One methionine stands out on this target. It sits near a bend where helix gives way to loop, and the starting binder reaches it from both of its own helices. The target is a DUF1327 domain-containing protein from Providencia, and the sequence here may be only one domain of it.

Target sequence: MSKKYEYSANDFTHTDSAISVQVCVSPSNFDLLPIFTLSVRVEKKDGEDINYYRAEAIKKAKEVIADIAEDAAQGDLHQNKAEFSGVIVTSGDLSLEERVTALEKQLTDMQATSCEISASMAVLHATNLLVNESVRETCKAMGVEKASLDTIHEEIHNKLNGILKKGL

Starting binder: GSKAFRRFLKSVSKLTKKFQKDLKKIEKQAKKNGNTPEFIRKLRELIDNFLDDLQKAFRNFLRNL

Structure prediction before any mutation:
Amino acid sequence: MSKKYEYSANDFTHTDSAISVQVCVSPSNFDLLPIFTLSVRVEKKDGEDINYYRAEAIKKAKEVIADIAEDAAQGDLHQNKAEFSGVIVTSGDLSLEERVTALEKQLTDMQATSCEISASMAVLHATNLLVNESVRETCKAMGVEKASLDTIHEEIHNKLNGILKKGL
Amino acid sequence: GSKAFRRFLKSVSKLTKKFQKDLKKIEKQAKKNGNTPEFIRKLRELIDNFLDDLQKAFRNFLRNL
């Protein structure tokens, strides 16, 4: 089953009755570039480990996203426990149904954009592997010393990482 | 959306093919004249140019999302 997005749980903060968990939503195969982050509270349960809280936080994040989408479709922005900053069209000229349609399209476009970004990064990574292999094979055929090859490989790696950081 | 991604894929494919062709060319030249230091210098230049073009392709993709 192909997933477009990955959910990761980070930054657990304890309170008396709950654990606050940040859930990052990122394109598949690239968790270094989140689309957005939700802050989710998970009720404390004695005897449970971090994996329980991680799983529950991700489950609740998905439920909160669904709830926010439903509330936006009704033209109301209800306060949920997640820290999600939505964009609400406040023009008095637009009907409720028109506002819902615009938000649904925006959400769909964001999902499509995130998928394309994730795919582009996978393409860049695959390209890097291909180029590095081609360079390695050619350098070995030319008798280039290992130390020089390792330096070239490190330079390629660093520049590609810079492209990923600066291009975003 | 998908039009921008298709253009990105075409650009990356073209750049990769050009890189492999140019790499083959400098390999042949270096084998012919036995000049390994010049091969390494040309290789670094080829890699720098390729990565610059790849960065431009990625930026154009992001700009046209």

That methionine is Met142. In the starting model, the binder's Glu27, Ala30, Lys31 and Phe39 all touch it. From there, the binder's two helices run along a mostly helical surface, where greasy residues such as Val123, Leu124 and Val131 mix with charged ones such as Glu155 and Lys159.

Every structure and every binding effect described here is computed, not measured, and whether any of these designs really binds is unknown. Each round tries one or more mutations on the working design, the best found so far.

### Round 1: glutamate 27 to aspartate

Glu27 lies in the binder's first helix, packed against the target's Thr138 and Met142. Our calculations indicate that glutamate 27 to aspartate disfavors complex formation with the target, so glutamate stays. Asp27 keeps Thr138 but loses Met142. The charge is unchanged, so the likely problem is aspartate's shorter side chain.

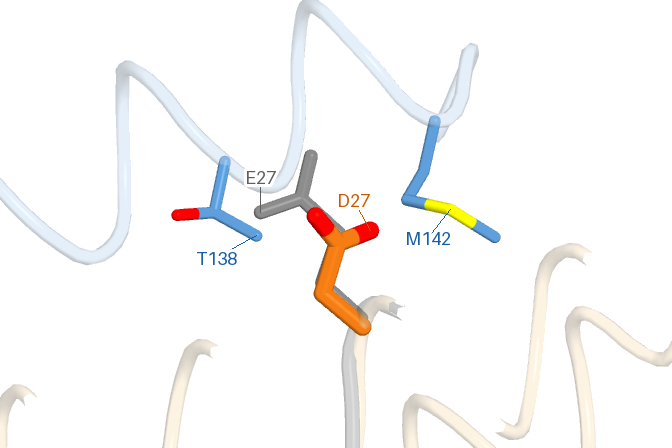
Glutamate 27 to aspartate near Thr138 and Met142, with the old side chain in gray, the new one in orange and the target's residues in blue. Only one of the repeated predictions is pictured each time, with dashes for its possible hydrogen bonds; the text follows the consensus of the predictions, so the two can differ.

### Round 2: alanine 30 to glycine

Ala30, one turn further along helix 1, also rests on Met142. The alanine 30 to glycine variant is thought to leave this binder about as able to bind the target, and the working design keeps alanine. Glycine has no side chain to offer and only grazes Met142. Alanine's small methyl group probably contributes little here.

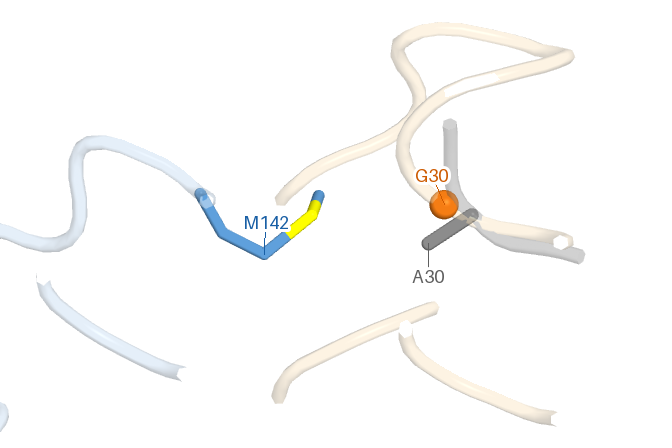
Alanine 30 to glycine beside the target's Met142.

### Round 3: leucine 43 to phenylalanine

Leu43 is in the binder's second helix and packs on the target's Val135. Consider leucine 43 to phenylalanine. Relative to the working design, the predicted affinity is lowered, and leucine stays. The model never settles on a reliable position for this variant, so its contacts can't be read. Phenylalanine's extra bulk may be hard to fit here, but that is a guess.

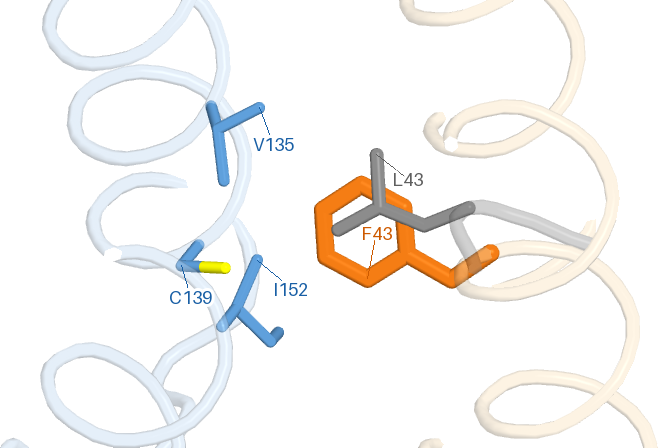
Leucine 43 to phenylalanine, with the target's Val135, Cys139 and Ile152.

### Round 4: glutamine 55 to aspartate

Gln55, in helix 2, packs on the target's Ile163. In simulations of the complex, the glutamine 55 to aspartate variant is predicted to bind more favorably than the working design, and Asp55 is carried forward. It still packs on Ile163 and adds a salt bridge with the target's Lys166. The likely gain is a negative charge facing a positive one.

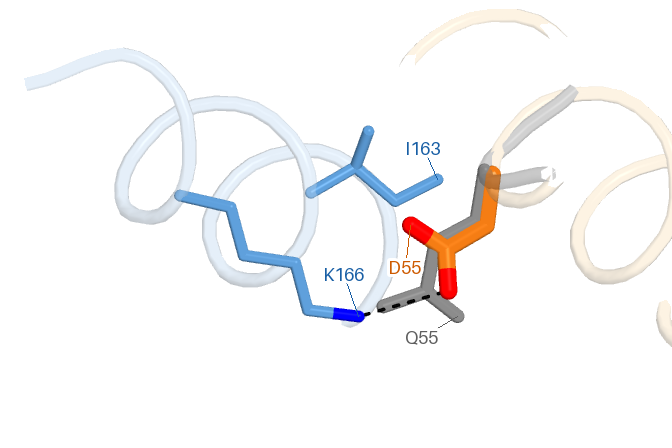
Glutamine 55 to aspartate, with the target's Ile163 and Lys166.

### Round 5: aspartate 55 to arginine

The same position now goes the other way in charge. Asp55 packs on Ile163 and pairs with Lys166. Our calculations indicate that aspartate 55 to arginine disfavors complex formation, so aspartate stays. Arg55 packs on the target's Ile163 and Leu168, but the salt bridge is gone, and the binder's Leu51 loses its contact with Ile156. A positive side chain near Lys166 is the probable fault.

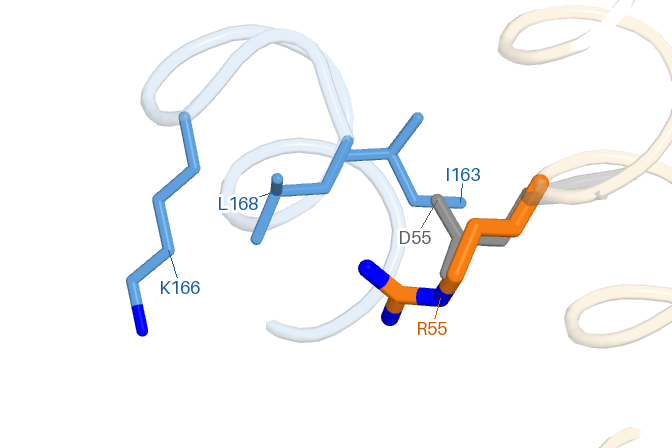
Aspartate 55 to arginine, with the target's Ile163, Lys166 and Leu168.

### Round 6: lysine 31 to glutamine

Lys31, in helix 1, lies against Met142. The lysine 31 to glutamine variant is thought to leave this binder about as able to bind the target, and lysine is kept. Gln31 packs on the same methionine. Lysine's charge has no evident partner on the target, which may be why losing it costs so little.

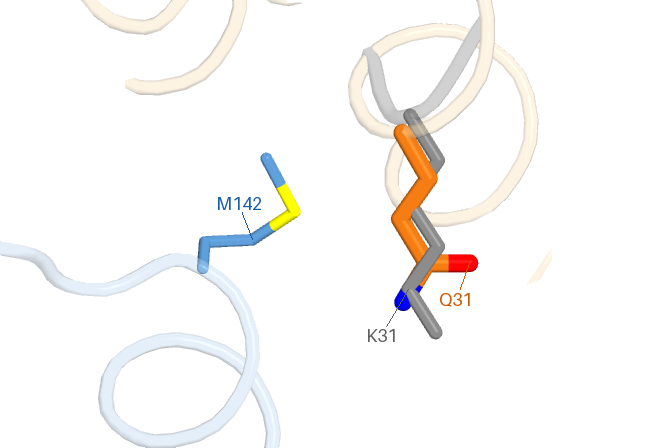
Lysine 31 to glutamine beside the target's Met142.

### Round 7: phenylalanine 61 to tryptophan

Phe61, late in helix 2, packs on the target's Glu116, Ile117 and Ser120. Consider phenylalanine 61 to tryptophan. The predicted affinity falls below that of the working design, and phenylalanine stays. Trp61 touches the same three residues, while the binder's Leu51 loses Ile156. The local contacts don't explain the result; the larger ring may disturb the fit elsewhere.

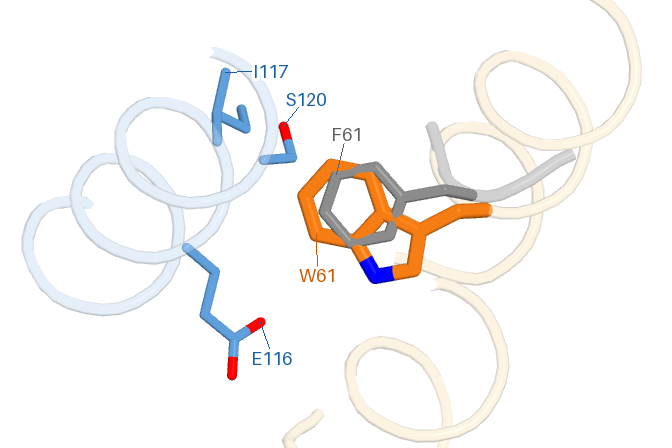
Phenylalanine 61 to tryptophan, with the target's Glu116, Ile117 and Ser120.

### Round 8: serine 2 to proline

Ser2, at the start of helix 1, makes a hydrogen bond to the target's Glu116 through its backbone. In simulations, the serine 2 to proline variant is predicted to bind about as favorably as the working design, which keeps serine. Pro2 loses the hydrogen bond and barely meets Glu116. That bond, at the very end of the binder, is probably worth little.

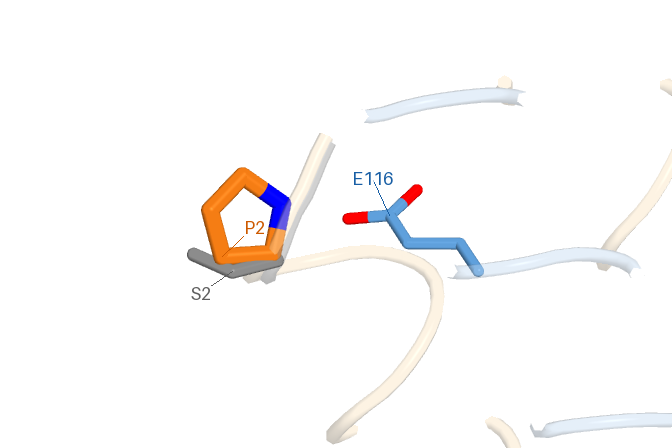
Serine 2 to proline near the target's Glu116.

### Round 9: phenylalanine 8 to glutamine, phenylalanine 39 to tyrosine, phenylalanine 58 to tyrosine

Phe8 packs on the target's Ser120, Val123 and Leu124; Phe39 on Thr138, Met142 and Val144; Phe58 on Leu124, Ile163 and Gly167. Our calculations indicate that the three mutations together disfavor complex formation, and none is kept. Gln8 swaps its packing for a hydrogen bond to Ser120, Tyr39 keeps only a faint touch on Met142, and Tyr58 holds all its contacts. Lost greasy packing is the likely cause, though the trio can't be separated.

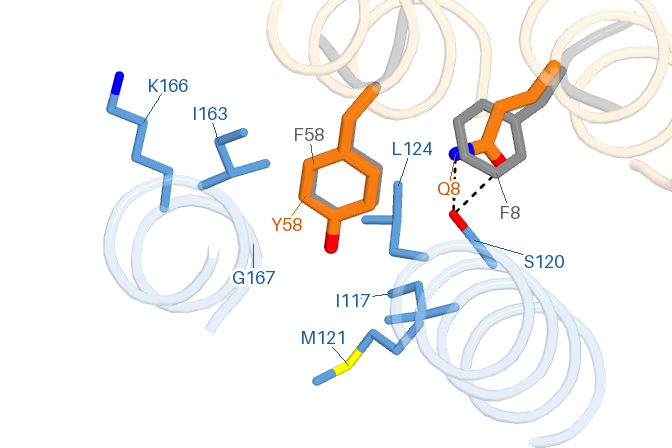
Phenylalanine 8 to glutamine and phenylalanine 58 to tyrosine, with the target's Ser120, Leu124, Ile163 and Gly167 among the residues drawn.

### Round 10: glutamine 20 to leucine, isoleucine 40 to glutamate

Gln20, in helix 1, only brushes the target's Ser134, while Ile40, in helix 2, packs on Val144. The double variant is thought to leave this binder better able to bind the target, and both mutations are carried forward. Leu20 still makes only slight contact, and Glu40 still packs on Val144. Nearby, the binder's Arg44 gains a hydrogen bond to Thr151 and packing on Ile152. Those gains may matter most, but credit can't be split between the two mutations.

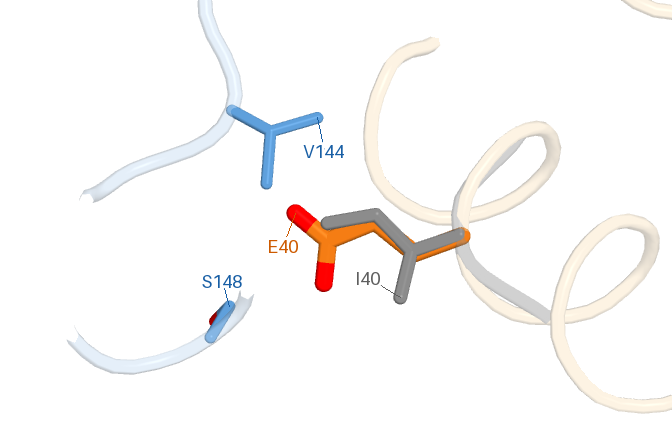
Isoleucine 40 to glutamate, with the target's Val144 and Ser148.

### Round 11: leucine 9 to lysine, leucine 23 to isoleucine, leucine 65 to valine

Leu9 packs on the target's Val123, Leu23 on Ser134 and Thr138, and Leu65, at the binder's tail, on Ile117. Consider all three mutations at once. Relative to the working design, the predicted affinity is raised, and all three are kept. Lys9 barely reaches Val123 and Ile23 keeps only Thr138, but Val65 now packs on Thr113, Glu116 and Ile117. The fuller contact at the tail may help; the trio leaves this open.

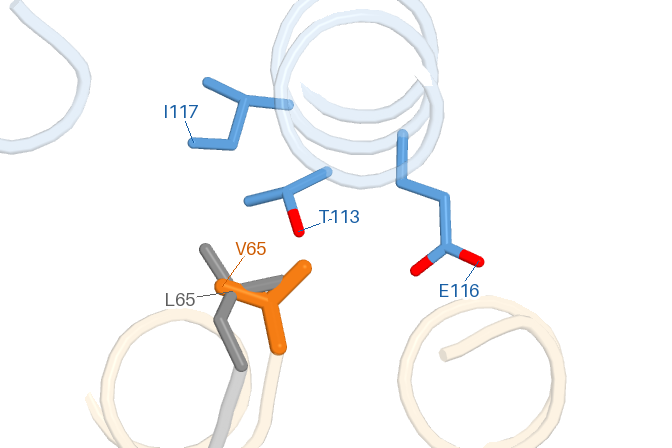
Leucine 65 to valine, with the target's Thr113, Glu116 and Ile117.

### Round 12: phenylalanine 39 to methionine

Phe39 packs on Thr138, Met142 and Val144. In simulations, the phenylalanine 39 to methionine variant is predicted to bind about as favorably as the working design, which keeps phenylalanine. Met39 merely grazes Met142, and Glu27 and Lys31 let go of it, yet the binder's Ile23, Ile26 and Glu27 pick up other contacts nearby. Those may make up for what the aromatic ring gave.

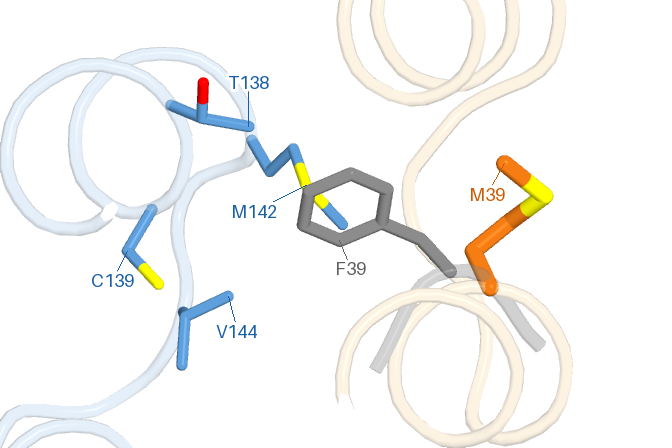
Phenylalanine 39 to methionine, with the target's Thr138, Cys139, Met142 and Val144.

### Round 13: glycine 1 to arginine, phenylalanine 19 to methionine

Gly1 barely touches the target's Glu116, and Phe19 packs on Val131 and Val135. Our calculations indicate that the pair is roughly neutral toward complex formation, and neither mutation is adopted. Arg1 still barely touches Glu116, so its positive charge finds no firm partner. Met19 keeps Val131 but drops Val135. Methionine is also greasy, which may be why the swap is tolerated.

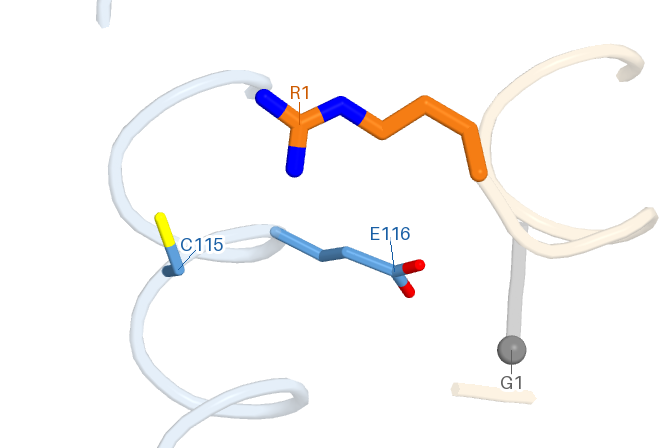
Glycine 1 to arginine, with the target's Cys115 and Glu116.

### Round 14: leucine 51 to tyrosine

Leu51, midway along helix 2, packs on the target's Ile156 and Lys159. The leucine 51 to tyrosine variant is thought to leave this binder better able to bind the target, and Tyr51 is carried forward. It keeps both contacts, adds packing on Val131 and Ile163, and forms a hydrogen bond to Asn128. A larger side chain that is both aromatic and polar likely suits this mixed patch.

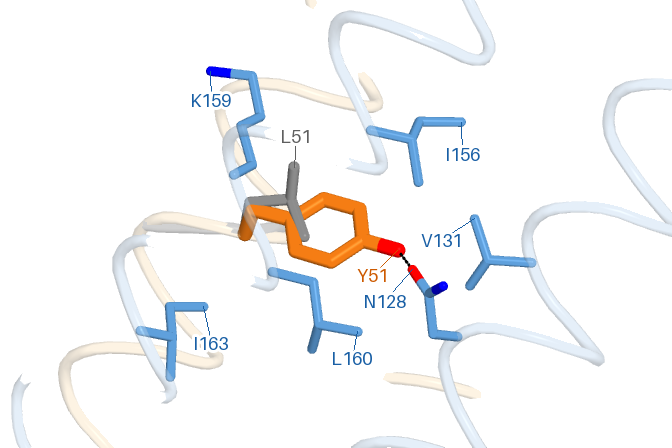
Leucine 51 to tyrosine, with the target's Asn128, Val131, Ile156, Lys159, Leu160 and Ile163.

### Round 15: lysine 9 to arginine, tyrosine 51 to glutamine

Lys9 now packs on the target's Ala72, and Tyr51 holds the contacts just described. Consider both mutations together. The predicted affinity drops relative to the working design, and neither is kept. Arg9 barely touches Val123. Gln51 keeps Ile156 and Lys159 but loses Asn128, Val131 and Ile163. The missing aromatic ring is the likelier cause, though the pair doesn't prove it.

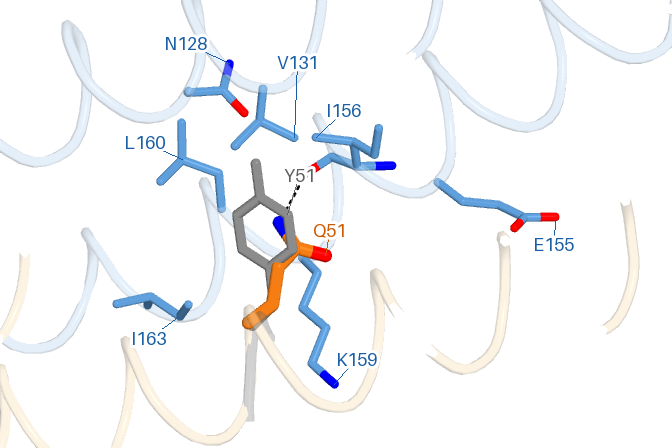
Tyrosine 51 to glutamine, with the target's Asn128, Val131, Ile156, Lys159 and Ile163 among the residues drawn.

### Round 16: glycine 1 to serine, phenylalanine 5 to leucine, lysine 31 to glutamine

Gly1 grazes Glu116, Phe5 packs on the target's Ala119, Ser120 and Val123, and Lys31 lies on Met142. In simulations, the triple variant is predicted to bind about as favorably as the working design, which is left unchanged. Ser1 gains a backbone hydrogen bond to Glu116, Leu5 trades Val123 for Glu116, and Gln31 stays on Met142. Greasy contact largely survives, which probably explains the small effect.

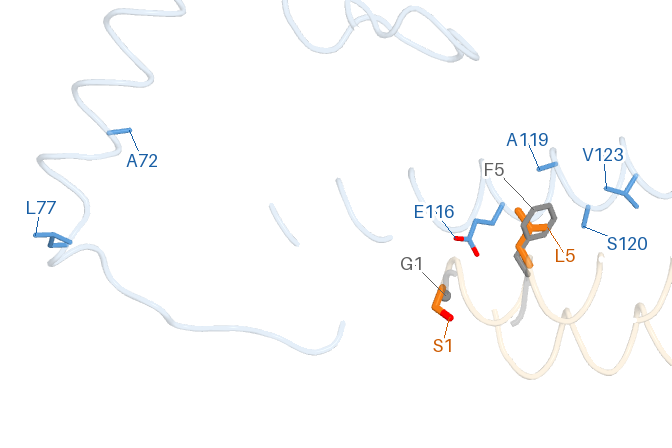
Glycine 1 to serine and phenylalanine 5 to leucine, with the target's Glu116, Ala119, Ser120 and Val123 among the residues drawn.

### Round 17: phenylalanine 8 to glutamate, isoleucine 23 to glutamine, phenylalanine 39 to tryptophan

Phe8 packs on the target's Ser120, Val123 and Leu124; Ile23 on Ser134, Val135 and Thr138; Phe39 on Thr138, Cys139, Met142 and Val144. Our calculations indicate that this trio disfavors complex formation, and all three are dropped. Glu8 and Gln23 form hydrogen bonds but give up greasy packing, while Trp39 loses only Thr138. Polar groups among greasy neighbors are the likely trouble, though the blame can't be assigned to one mutation.

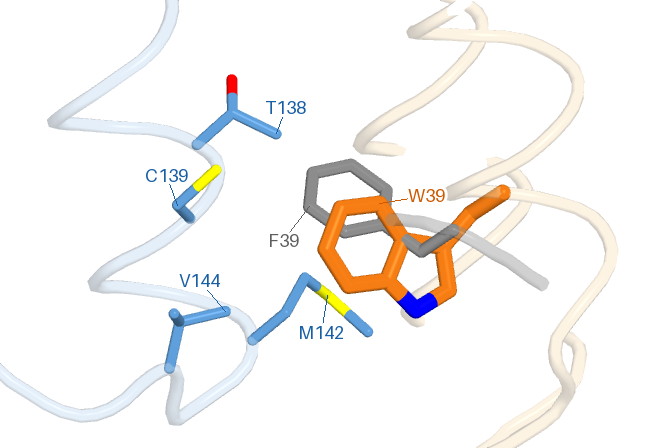
Phenylalanine 39 to tryptophan, with the target's Thr138, Cys139, Met142 and Val144.

### Round 18: leucine 20 to lysine, phenylalanine 39 to alanine

Leu20 barely touches the target's Ser134, and Phe39 has the four contacts listed above. The double variant is thought to leave this binder about as able to bind the target, and neither mutation is adopted. Lys20 has no steady contact, and Ala39 keeps only Met142. The binder's Glu27 packs on Thr138 and Ala141, and its Thr36 hydrogen-bonds to the backbone of Met142, which may offset the losses.

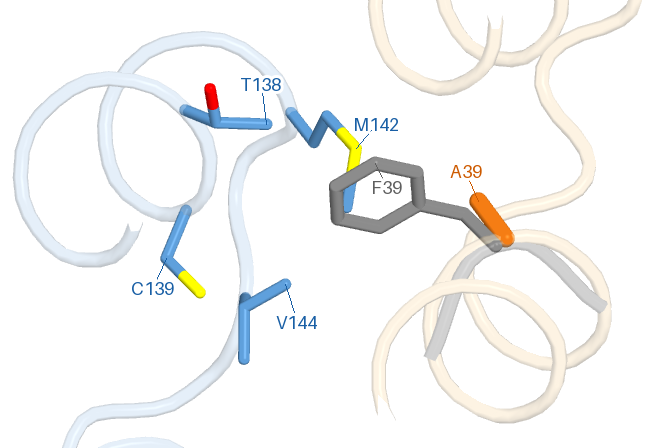
Phenylalanine 39 to alanine, with the target's Thr138, Cys139, Met142 and Val144.

### Round 19: glutamate 27 to arginine, tyrosine 51 to arginine, phenylalanine 61 to methionine

Glu27 hydrogen-bonds to Thr138 and packs on Met142, Tyr51 spans the patch from Asn128 to Ile163, and Phe61 packs on Glu116, Ile117 and Ser120. Consider all three mutations together. Relative to the working design, the predicted affinity is much lower, and none is kept. Arg27 and Arg51 form salt bridges with the target's Glu137 and Glu155, but Met61 barely touches Ser120 and the whole binder shifts. The new charge pairs apparently don't compensate in the model; which mutation does the damage is unclear.

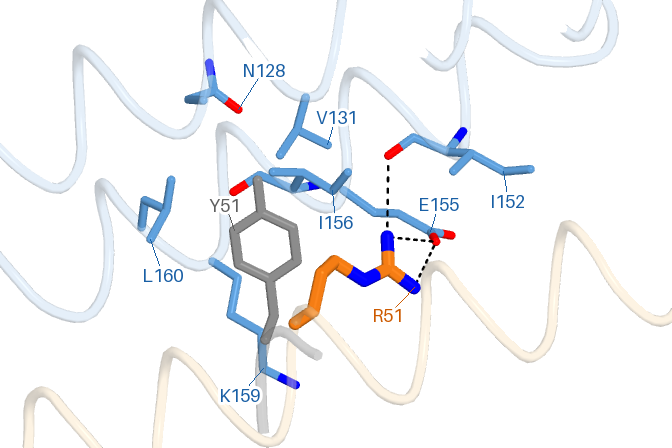
Tyrosine 51 to arginine, with the target's Asn128, Val131, Glu155, Ile156 and Lys159 among the residues drawn.

### The final design

The best design is the one from round 14. It carries Lys9, Leu20, Ile23, Glu40, Tyr51, Asp55 and Val65, and is predicted to bind far better than the starting binder.

Final binder: GSKAFRRFKKSVSKLTKKFLKDIKKIEKQAKKNGNTPEFERKLRELIDNFYDDLDKAFRNFLRNV

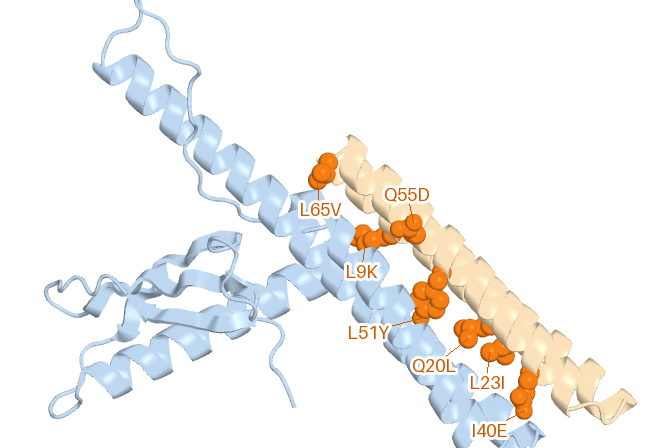
The whole final complex, with the target in pale blue, the binder in pale orange and the side chains that differ from the start as orange spheres.

### What this target wants from a binder

The predictions favor a greasy core with well-placed polar and charged groups around it. The clearest lessons come from single mutations. Position 51 favors tyrosine over leucine, since it can pack across Val131, Ile156 and Ile163 while hydrogen-bonding to Asn128; glutamine and arginine there appear only in losing combinations. Position 55 favors a negative side chain facing Lys166, and a positive one is best avoided. Position 27 favors glutamate over the shorter aspartate, position 43 leucine over phenylalanine, and position 61 phenylalanine over tryptophan.

Other lessons are softer. Phe8 probably should stay greasy, since both polar replacements came in losing trios. Ile23 and Val65 arrived together with Lys9, and Glu40 with Leu20, so their separate worth is unknown. Position 39 looks forgiving: methionine alone is predicted to be neutral, and so is alanine alongside a second mutation, while tyrosine and tryptophan were tried only in losing trios. Positions 2, 30 and 31 also tolerate the changes tried, so the predictions favor spending effort on the middle of helix 2 instead.